Researcher: The target is an ArsR family transcriptional regulator from Sphingomonadales: MQGEQVWAVDALQALGHETRLTVFRMLVKAGPDGMMAGEIAQGCGVPPSTMSHHLANLERAGLATSERESRVIRYRADYAGMRSLLGFLMEDCCQGDPRLCADFSEITACKP

The starting design is a 63-residue minibinder: MSRKEKREALKKKFKRRMRRRIFRIMKGIDDKELVEEIIETMDYLFELFHPDFIEVFDKYIDN

Predicted complex (target, then binder):
């Protein structure tokens, strides 16, 4: 749907920054436990205010979630967002790219 | 072809399509190495979540 395309483009554009991509990969590798915002800033070597801006960007893009734990904020990769982005990238194989599907249309179930 | 072989063939097609889509969406970014890193990250996510997408693959195989 058109709304899913716009969201997915925004998500990829959020990853189009060296620091944000690094942060996202750190969160994915951290798994369900996530990371405290201070740990992320320290690991990337950027000021906390700069990191806060990047983390907010990722959260608005649906790639990270945050939770306040007393006096600190913990971030996690947004698994629902990651699944949705992958789903977008895979959903239209036969209808959106004839070259991909035409090469193997008789071999695969992915047909127009 | 076996279902396993059909799934692997579809996986390869999706990875090629995913790469092409990412390049097209992100062609405004001059840093080509960054775009390649984004593609690597999406490949990693695809492998990480592949079991969650088995039903999607089977739907396309069965059609």
């Amino acid at each position: 749907m058109q709304g899913e395309q716009v969201w997915a483009v925004d998500a990829l554009q959020a990853l189009g920054h060296e620091t944000r991509l690094t942060v996202f990969r750190m969160l994915v590798k951290a798994g369900p436990d996530g990371m405290m915002a201070g740990e992320i800033a320290q690991g990337c070597g950027v000021p906390p205010s700069t990191m806060s801006h990047h983390l907010a960007n990722l959260e608005r893009a649906g790639l990270a979630t945050s939770e306040r734990e007393s006096r600190v904020i913990r971030y996690r990769a947004d698994y629902a967002g990651m699944r949705s982005l992958l789903g977008f990238l895979m959903e239209d194989c036969c209808q959106g790219d004839p070259r991909l599907c035409a090469d193997f249309s008789e071999i695969t179930a992915c047909k127009p | 072809m076996s279902r396993k072989e059909k799934r692997e063939a579809l996986k390869k097609k999706f990875k090629r399509r995913m790469r092409r889509r990412i390049f097209r969406i992100m062609k405004g970014i001059d840093d080509k190495e960054l775009v390649e890193e984004i593609i690597e990250t999406m490949d990693y996510l695809f492998e990480l979540f592949h079991p969650d997408f088995i039903e999607v693959f089977d739907k396309y195989i069965d059609n």

Where does it sit?

Modeller: Its two helices cover a largely hydrophobic surface. The first meets target V9, L12, F88, L89, M90 and C93, while the second runs from target L15 and L21 past F24 and V28 to M82, L86 and M90. All structures and binding effects here are computed predictions, not measurements.

Researcher: What happens with I25T, I38S, L45V and F46Y?

Modeller: The combination is predicted to be very damaging, and no reliable pose emerges. In the parent sequence, the best design so far, all four positions make hydrophobic contacts, with binder L45 lying against target F24, V28, M82 and L86. Smaller or more polar side chains probably undermine that packing.

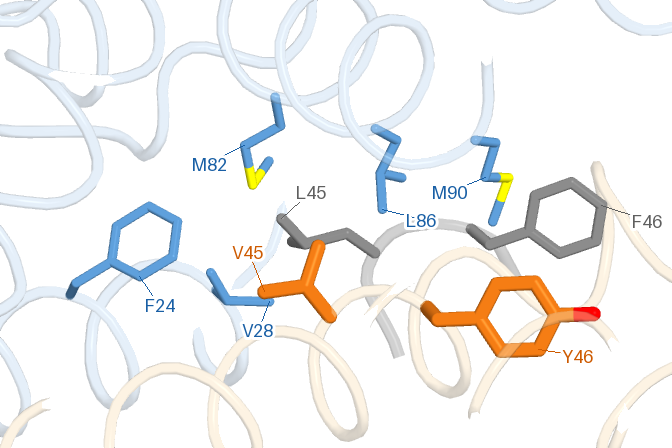
L45V and F46Y near target F24, V28, M82, L86 and M90, with old side chains gray, new ones orange and target residues blue. Each close-up shows one of several predicted models, with close polar atoms joined by dashes; some don't hold up in repeat predictions, and the text doesn't count them.

Researcher: And R21Y with I61E?

Modeller: That pair is predicted to weaken binding. Binder R21 hydrogen-bonds to the backbone of target F88 and rests on L89. Tyrosine touches both but lacks the bond, which may explain the loss. Binder position 61 has no lasting contact either way.

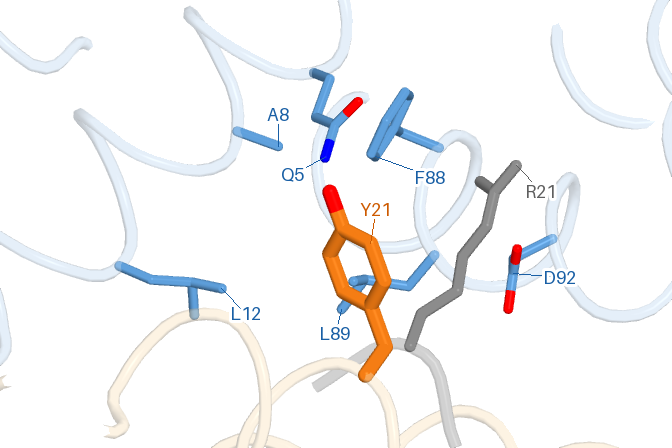
R21Y beside target L12, F88, L89 and D92.

Researcher: What about Y44P and I61L?

Modeller: They are expected to reduce affinity sharply, leaving no dependable model of the complex. Binder Y44 normally leans on target V28, while I61 has no steady partner. Proline removes the aromatic ring and a backbone hydrogen-bond donor, so it plausibly disrupts the second helix.

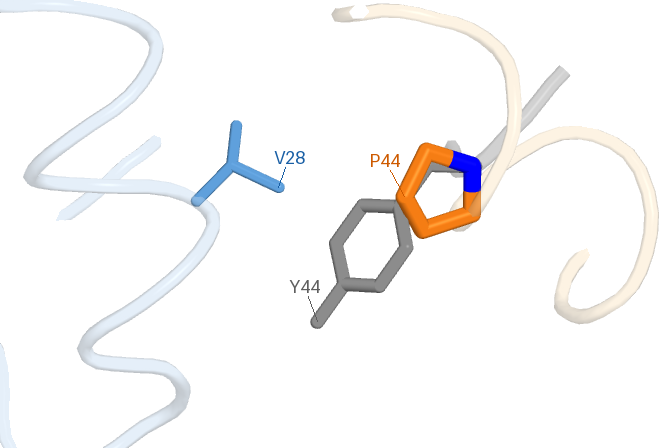
Y44P next to target V28.

Researcher: How does the design with T41I and N63W fare?

Modeller: These replacements are predicted to be harmful. Binder T41 touches target L21 and F24 and hydrogen-bonds to R25. Isoleucine lies against F24 and R25 but has no hydroxyl to bond with, a likely cost despite contacts gained elsewhere. Neither residue at the binder's last position engages the target.

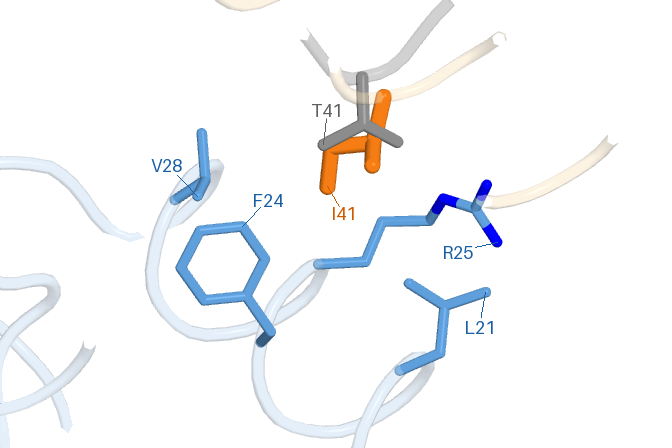
T41I among target L21, F24, R25 and V28.

Researcher: What do A9L and Y60E do?

Modeller: They are predicted to strengthen binding, and both enter the parent sequence. Binder position 9 stays out of contact, and position 60 goes from grazing target D92 and C110 to placing a like charge near D92, so local contacts don't explain the gain. The pose shifts, however, and binder R17 and R21 gain hydrogen bonds to the backbone of target M90 and L89, respectively, which may contribute.

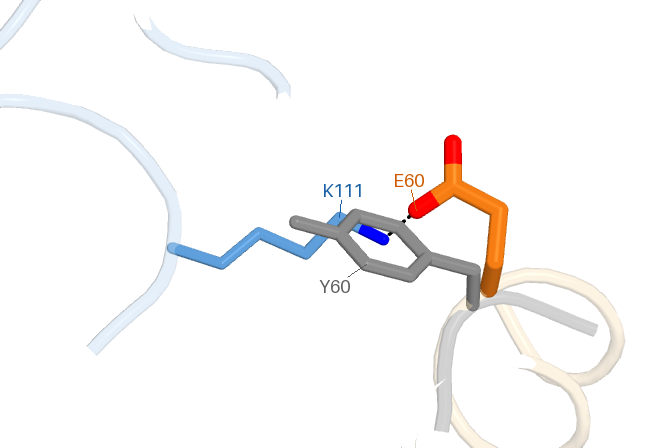
Y60E with target K111, the old binder laid onto the new pose.

Researcher: From there, what about R21L and E60R?

Modeller: Together they are predicted to be severely damaging, and the binder cannot be placed with confidence. Binder R21 was bonding to the backbone of target L89, E91 and D92, which a leucine side chain cannot do. Any relief from removing binder E60's negative charge near target D92 appears insufficient.

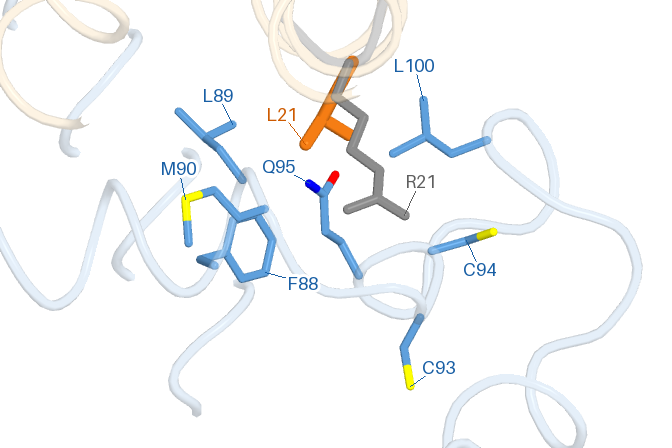
R21L near target F88, L89, M90 and C93, the variant laid onto the earlier pose.

Researcher: And R17L with M26T?

Modeller: This design is expected to reduce affinity. Binder R17 bonds to the backbone of target M90 and forms a salt bridge with D92, whereas leucine only rests on target C93 in a shifted pose. The shorter threonine at binder position 26 merely brushes target L12 and Q13, where methionine packed against L12. Either loss could matter.

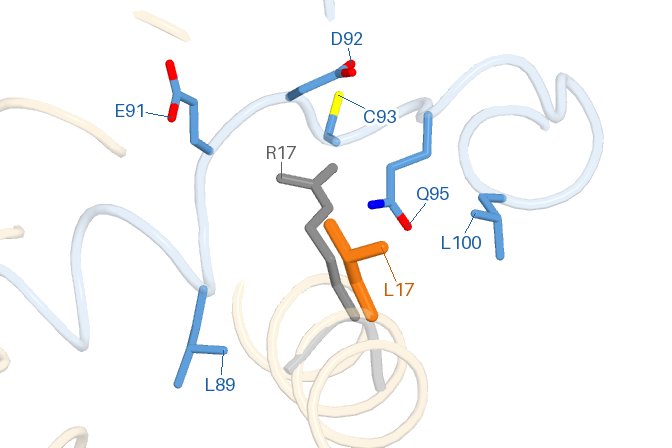
R17L near target E91, D92 and C93, the old binder laid onto the new pose.

Researcher: What follows from R17E and K27W?

Modeller: The pair is predicted to weaken binding. Glutamate also ends up against target C93, without arginine's backbone bond or salt bridge, and binder R21 loses backbone bonds as the pose moves. A negative charge probably suits target E91 and D92 poorly. Binder loop position 27 makes no steady contact before or after.

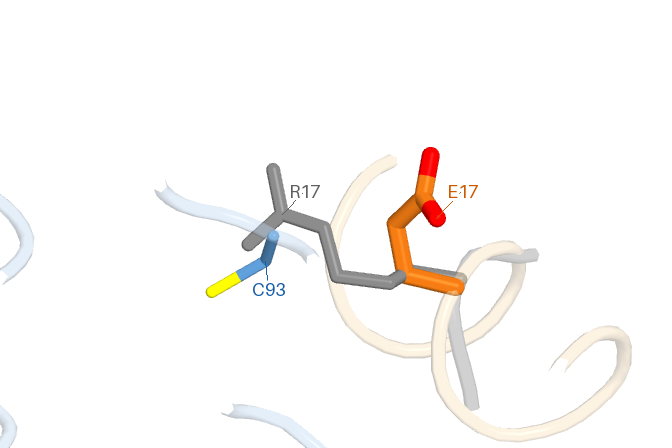
R17E beside target C93, the old binder laid onto the new pose.

Researcher: How about R21F, I22F, F49R and D52Q?

Modeller: That set is expected to reduce affinity greatly. In a shifted pose, binder F21 trades backbone bonds for hydrophobic contacts, and F22 keeps target L12 but loses L89. Binder R49 abandons the patch of target Y79, M82, R83 and L86 that phenylalanine covered. Binder Q52 finds new contacts but gives up a salt bridge to target R83. The blame cannot be assigned to one replacement.

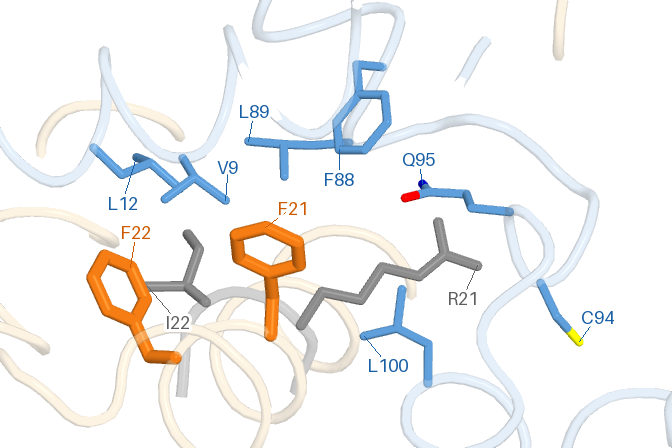
R21F and I22F among target V9, L12, F88, L89 and L100.

Researcher: What happens with I29N and F49M?

Modeller: They are predicted to be advantageous, and both are carried forward. Binder position 29 still only grazes target G16, and M49 covers the same patch as phenylalanine. Nearby, binder F53 gains contact with target R83, while binder D52 swaps its salt bridge to R83 for a backbone hydrogen bond. Flexible methionine may let this region settle better, though its effect isn't isolated.

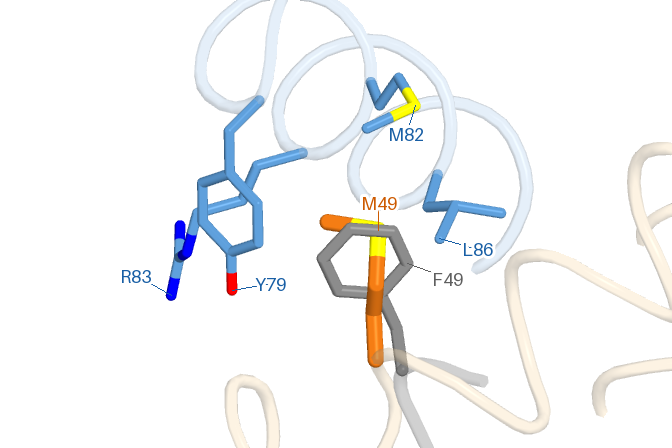
F49M against target Y79, M82, R83 and L86.

Researcher: And L10A with E55P?

Modeller: These are predicted to be very harmful. Neither binder position holds a target contact before or after, yet the pose shifts and binder R17 and M18 lose their hold on target M90. Proline may distort the second helix, but the cause is uncertain.

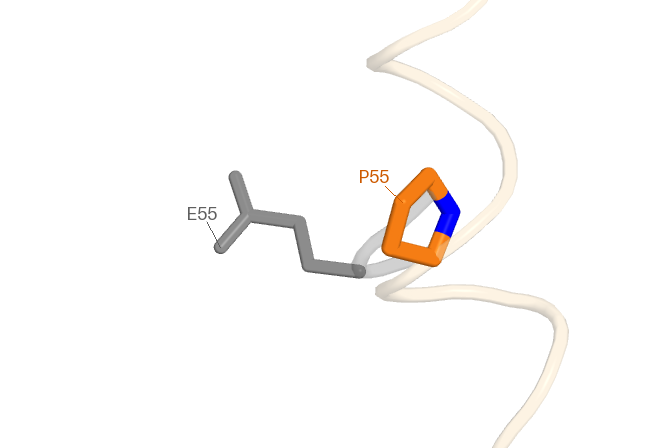
E55P, the old binder laid onto the new pose, with no target residue close enough to draw.

Researcher: What about M18I and F46L?

Modeller: The replacements are predicted to weaken binding. Binder position 18 still touches target L89 and M90, and position 46 still touches M90. The binder moves, though, and its R17 and R21 lose bonds to the backbone of target M90 and L89. Altered side-chain shape may be displacing those arginines.

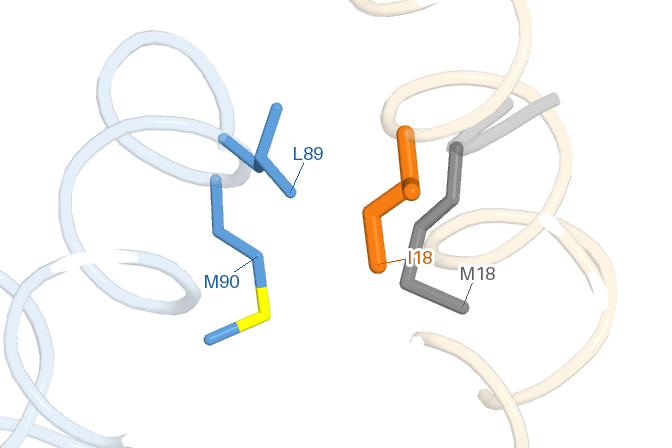
M18I beside target L89 and M90, the old binder laid onto the new pose.

Researcher: How do F14E, F23L, H50Q and E55P fare?

Modeller: They are predicted to be damaging. Binder F14 lies on target M90, which glutamate scarcely reaches, and the other positions have no steady contacts. Lost hydrophobic cover is a plausible cause. The setback is smaller than in the earlier E55P design, so that proline alone may not account for the earlier one.

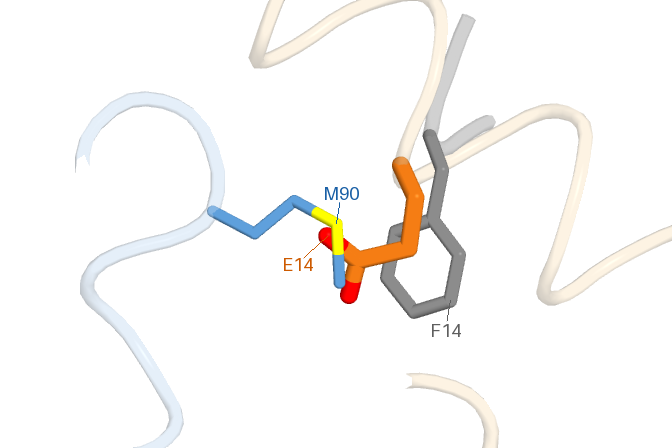
F14E next to target M90, the old binder laid onto the new pose.

Researcher: What do I22V and M42F do?

Modeller: They are expected to reduce affinity. Binder V22 keeps target L89 but no longer reaches L12. Binder F42 adds target L12 and L15 to methionine's partners, L85 and L89, while binder L45 loses target L86. The rigid ring may fit less well despite touching more residues.

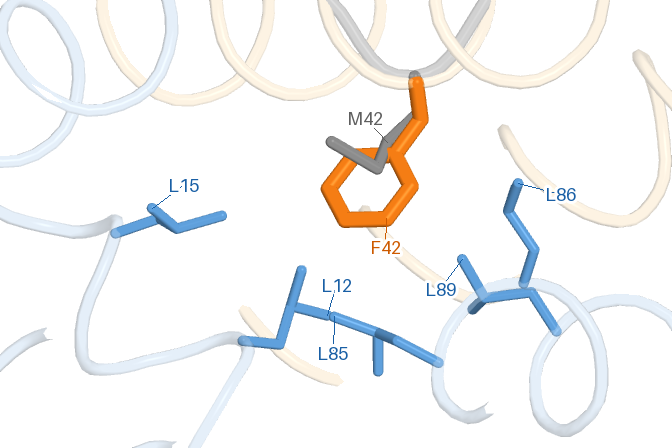
M42F among target L12, L15, L85 and L89, the old binder laid onto the new pose.

Researcher: And R17N, M42F, L45N and V56W together?

Modeller: That combination is predicted to weaken binding greatly. The pose shifts, and binder N45 retains only target V28 from leucine's hydrophobic pocket, probably a costly change. Binder N17 bonds to the backbone of target L89 instead of M90. Binder F42 again reaches target L12 and L15, and position 56 loses its faint touch on target E91.

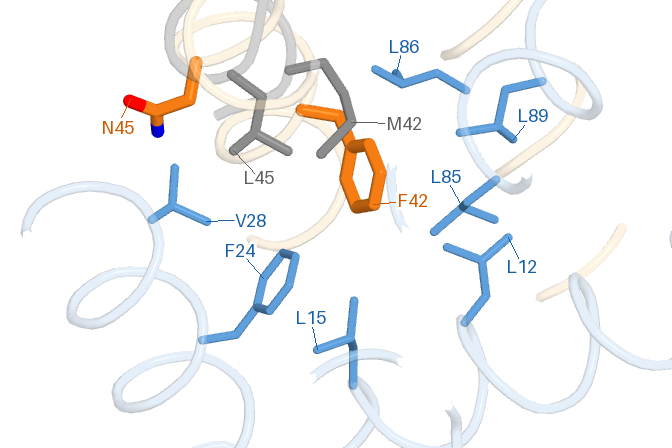
M42F and L45N with target L12, L15, F24, V28, L86 and L89.

Researcher: What about F23L, N29M, F46L and P51D?

Modeller: This set is expected to enhance affinity, and all four join the parent sequence. Binder M29 settles against target G16, which asparagine only grazed, binder L46 keeps target M90, and positions 23 and 51 remain out of contact. Binder R20 gains a salt bridge to target E106, and target L86 exchanges binder M49 for M42. The new contacts may help, but the credit is shared. F46L also appeared in a weaker design, so its own effect is unresolved.

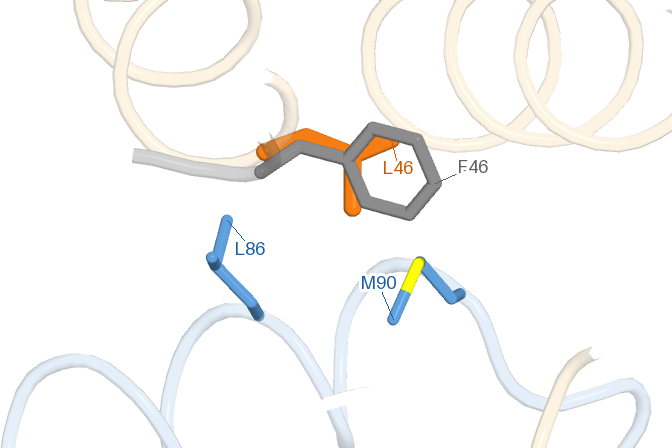
F46L beside target L86 and M90.

Researcher: What happens with M18W, I25M, M42N and D52W?

Modeller: They are predicted to be highly damaging, with no trustworthy pose. Binder M18 and M42 both lay against target L89, binder I25 met target V9, L12 and L100, and binder D52 only skimmed target R83. Bulk at 18 and polarity at 42 could each spoil the hydrophobic fit.

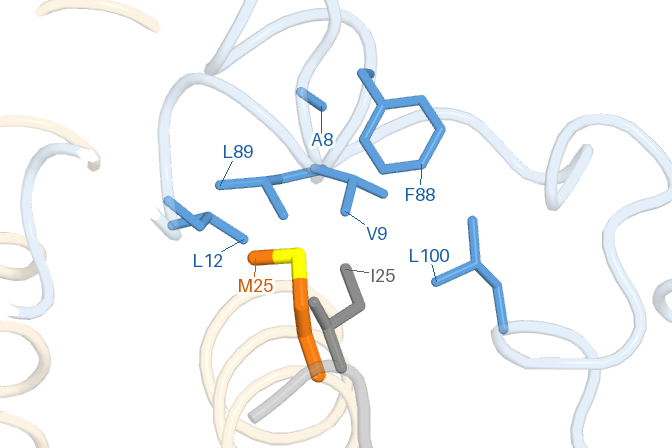
I25M near target V9, L12 and L100, the variant laid onto the earlier pose.

Researcher: And L10A, M29F, L48K and E60L?

Modeller: These are predicted to be tolerated, with no clear gain, so the parent sequence stays. Binder F29 still covers target G16, K48 makes fuller contact with target V28, and positions 10 and 60 remain disengaged. The salt bridge to target E106 disappears, suggesting it is dispensable. Tolerance of L10A here also points toward E55P in their earlier pairing.

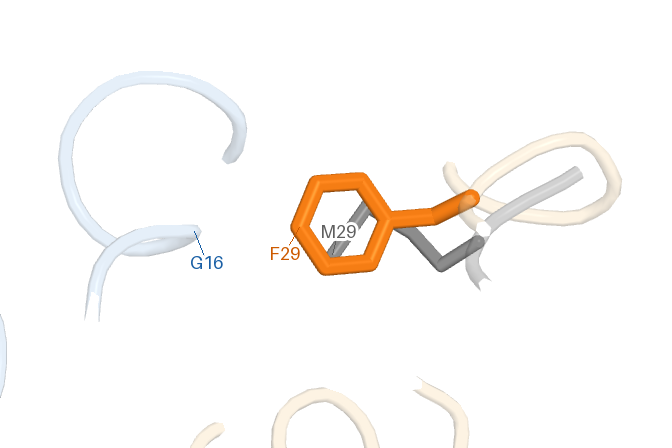
M29F next to target G16.

Researcher: Which design is best overall?

Modeller: The one carrying A9L, F23L, I29M, F46L, F49M, P51D and Y60E relative to the start. It has a confidently modelled interface and is predicted to bind far better: MSRKEKRELLKKKFKRRMRRRILRIMKGMDDKELVEEIIETMDYLLELMHDDFIEVFDKEIDN

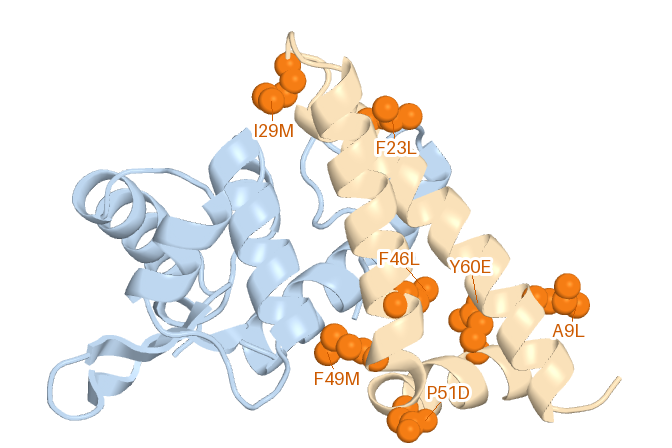
The whole final complex, target pale blue and binder pale orange, with side chains that differ from the start as orange spheres.

Researcher: What does this target want from a binder?

Modeller: The predictions favor a broad hydrophobic face with well-placed polar anchors. Binder F14, M18, L46 and F53 surround target M90, and binder I22, I25 and M26 cover target L12. Binder L34, I38, M42, L45 and M49 continue the nonpolar strip, with methionine or phenylalanine at 29 against target G16.

For anchors, they favor arginines at binder positions 17 and 21, bonding to the target backbone from F88 to D92, and threonine at 41, bonding to target R25. They disfavor losing those hydrogen bonds, putting polar residues or extra bulk in the central hydrophobic face, and placing proline at binder position 44 or 55. Because the replacements come in groups, each single-position preference remains an inference.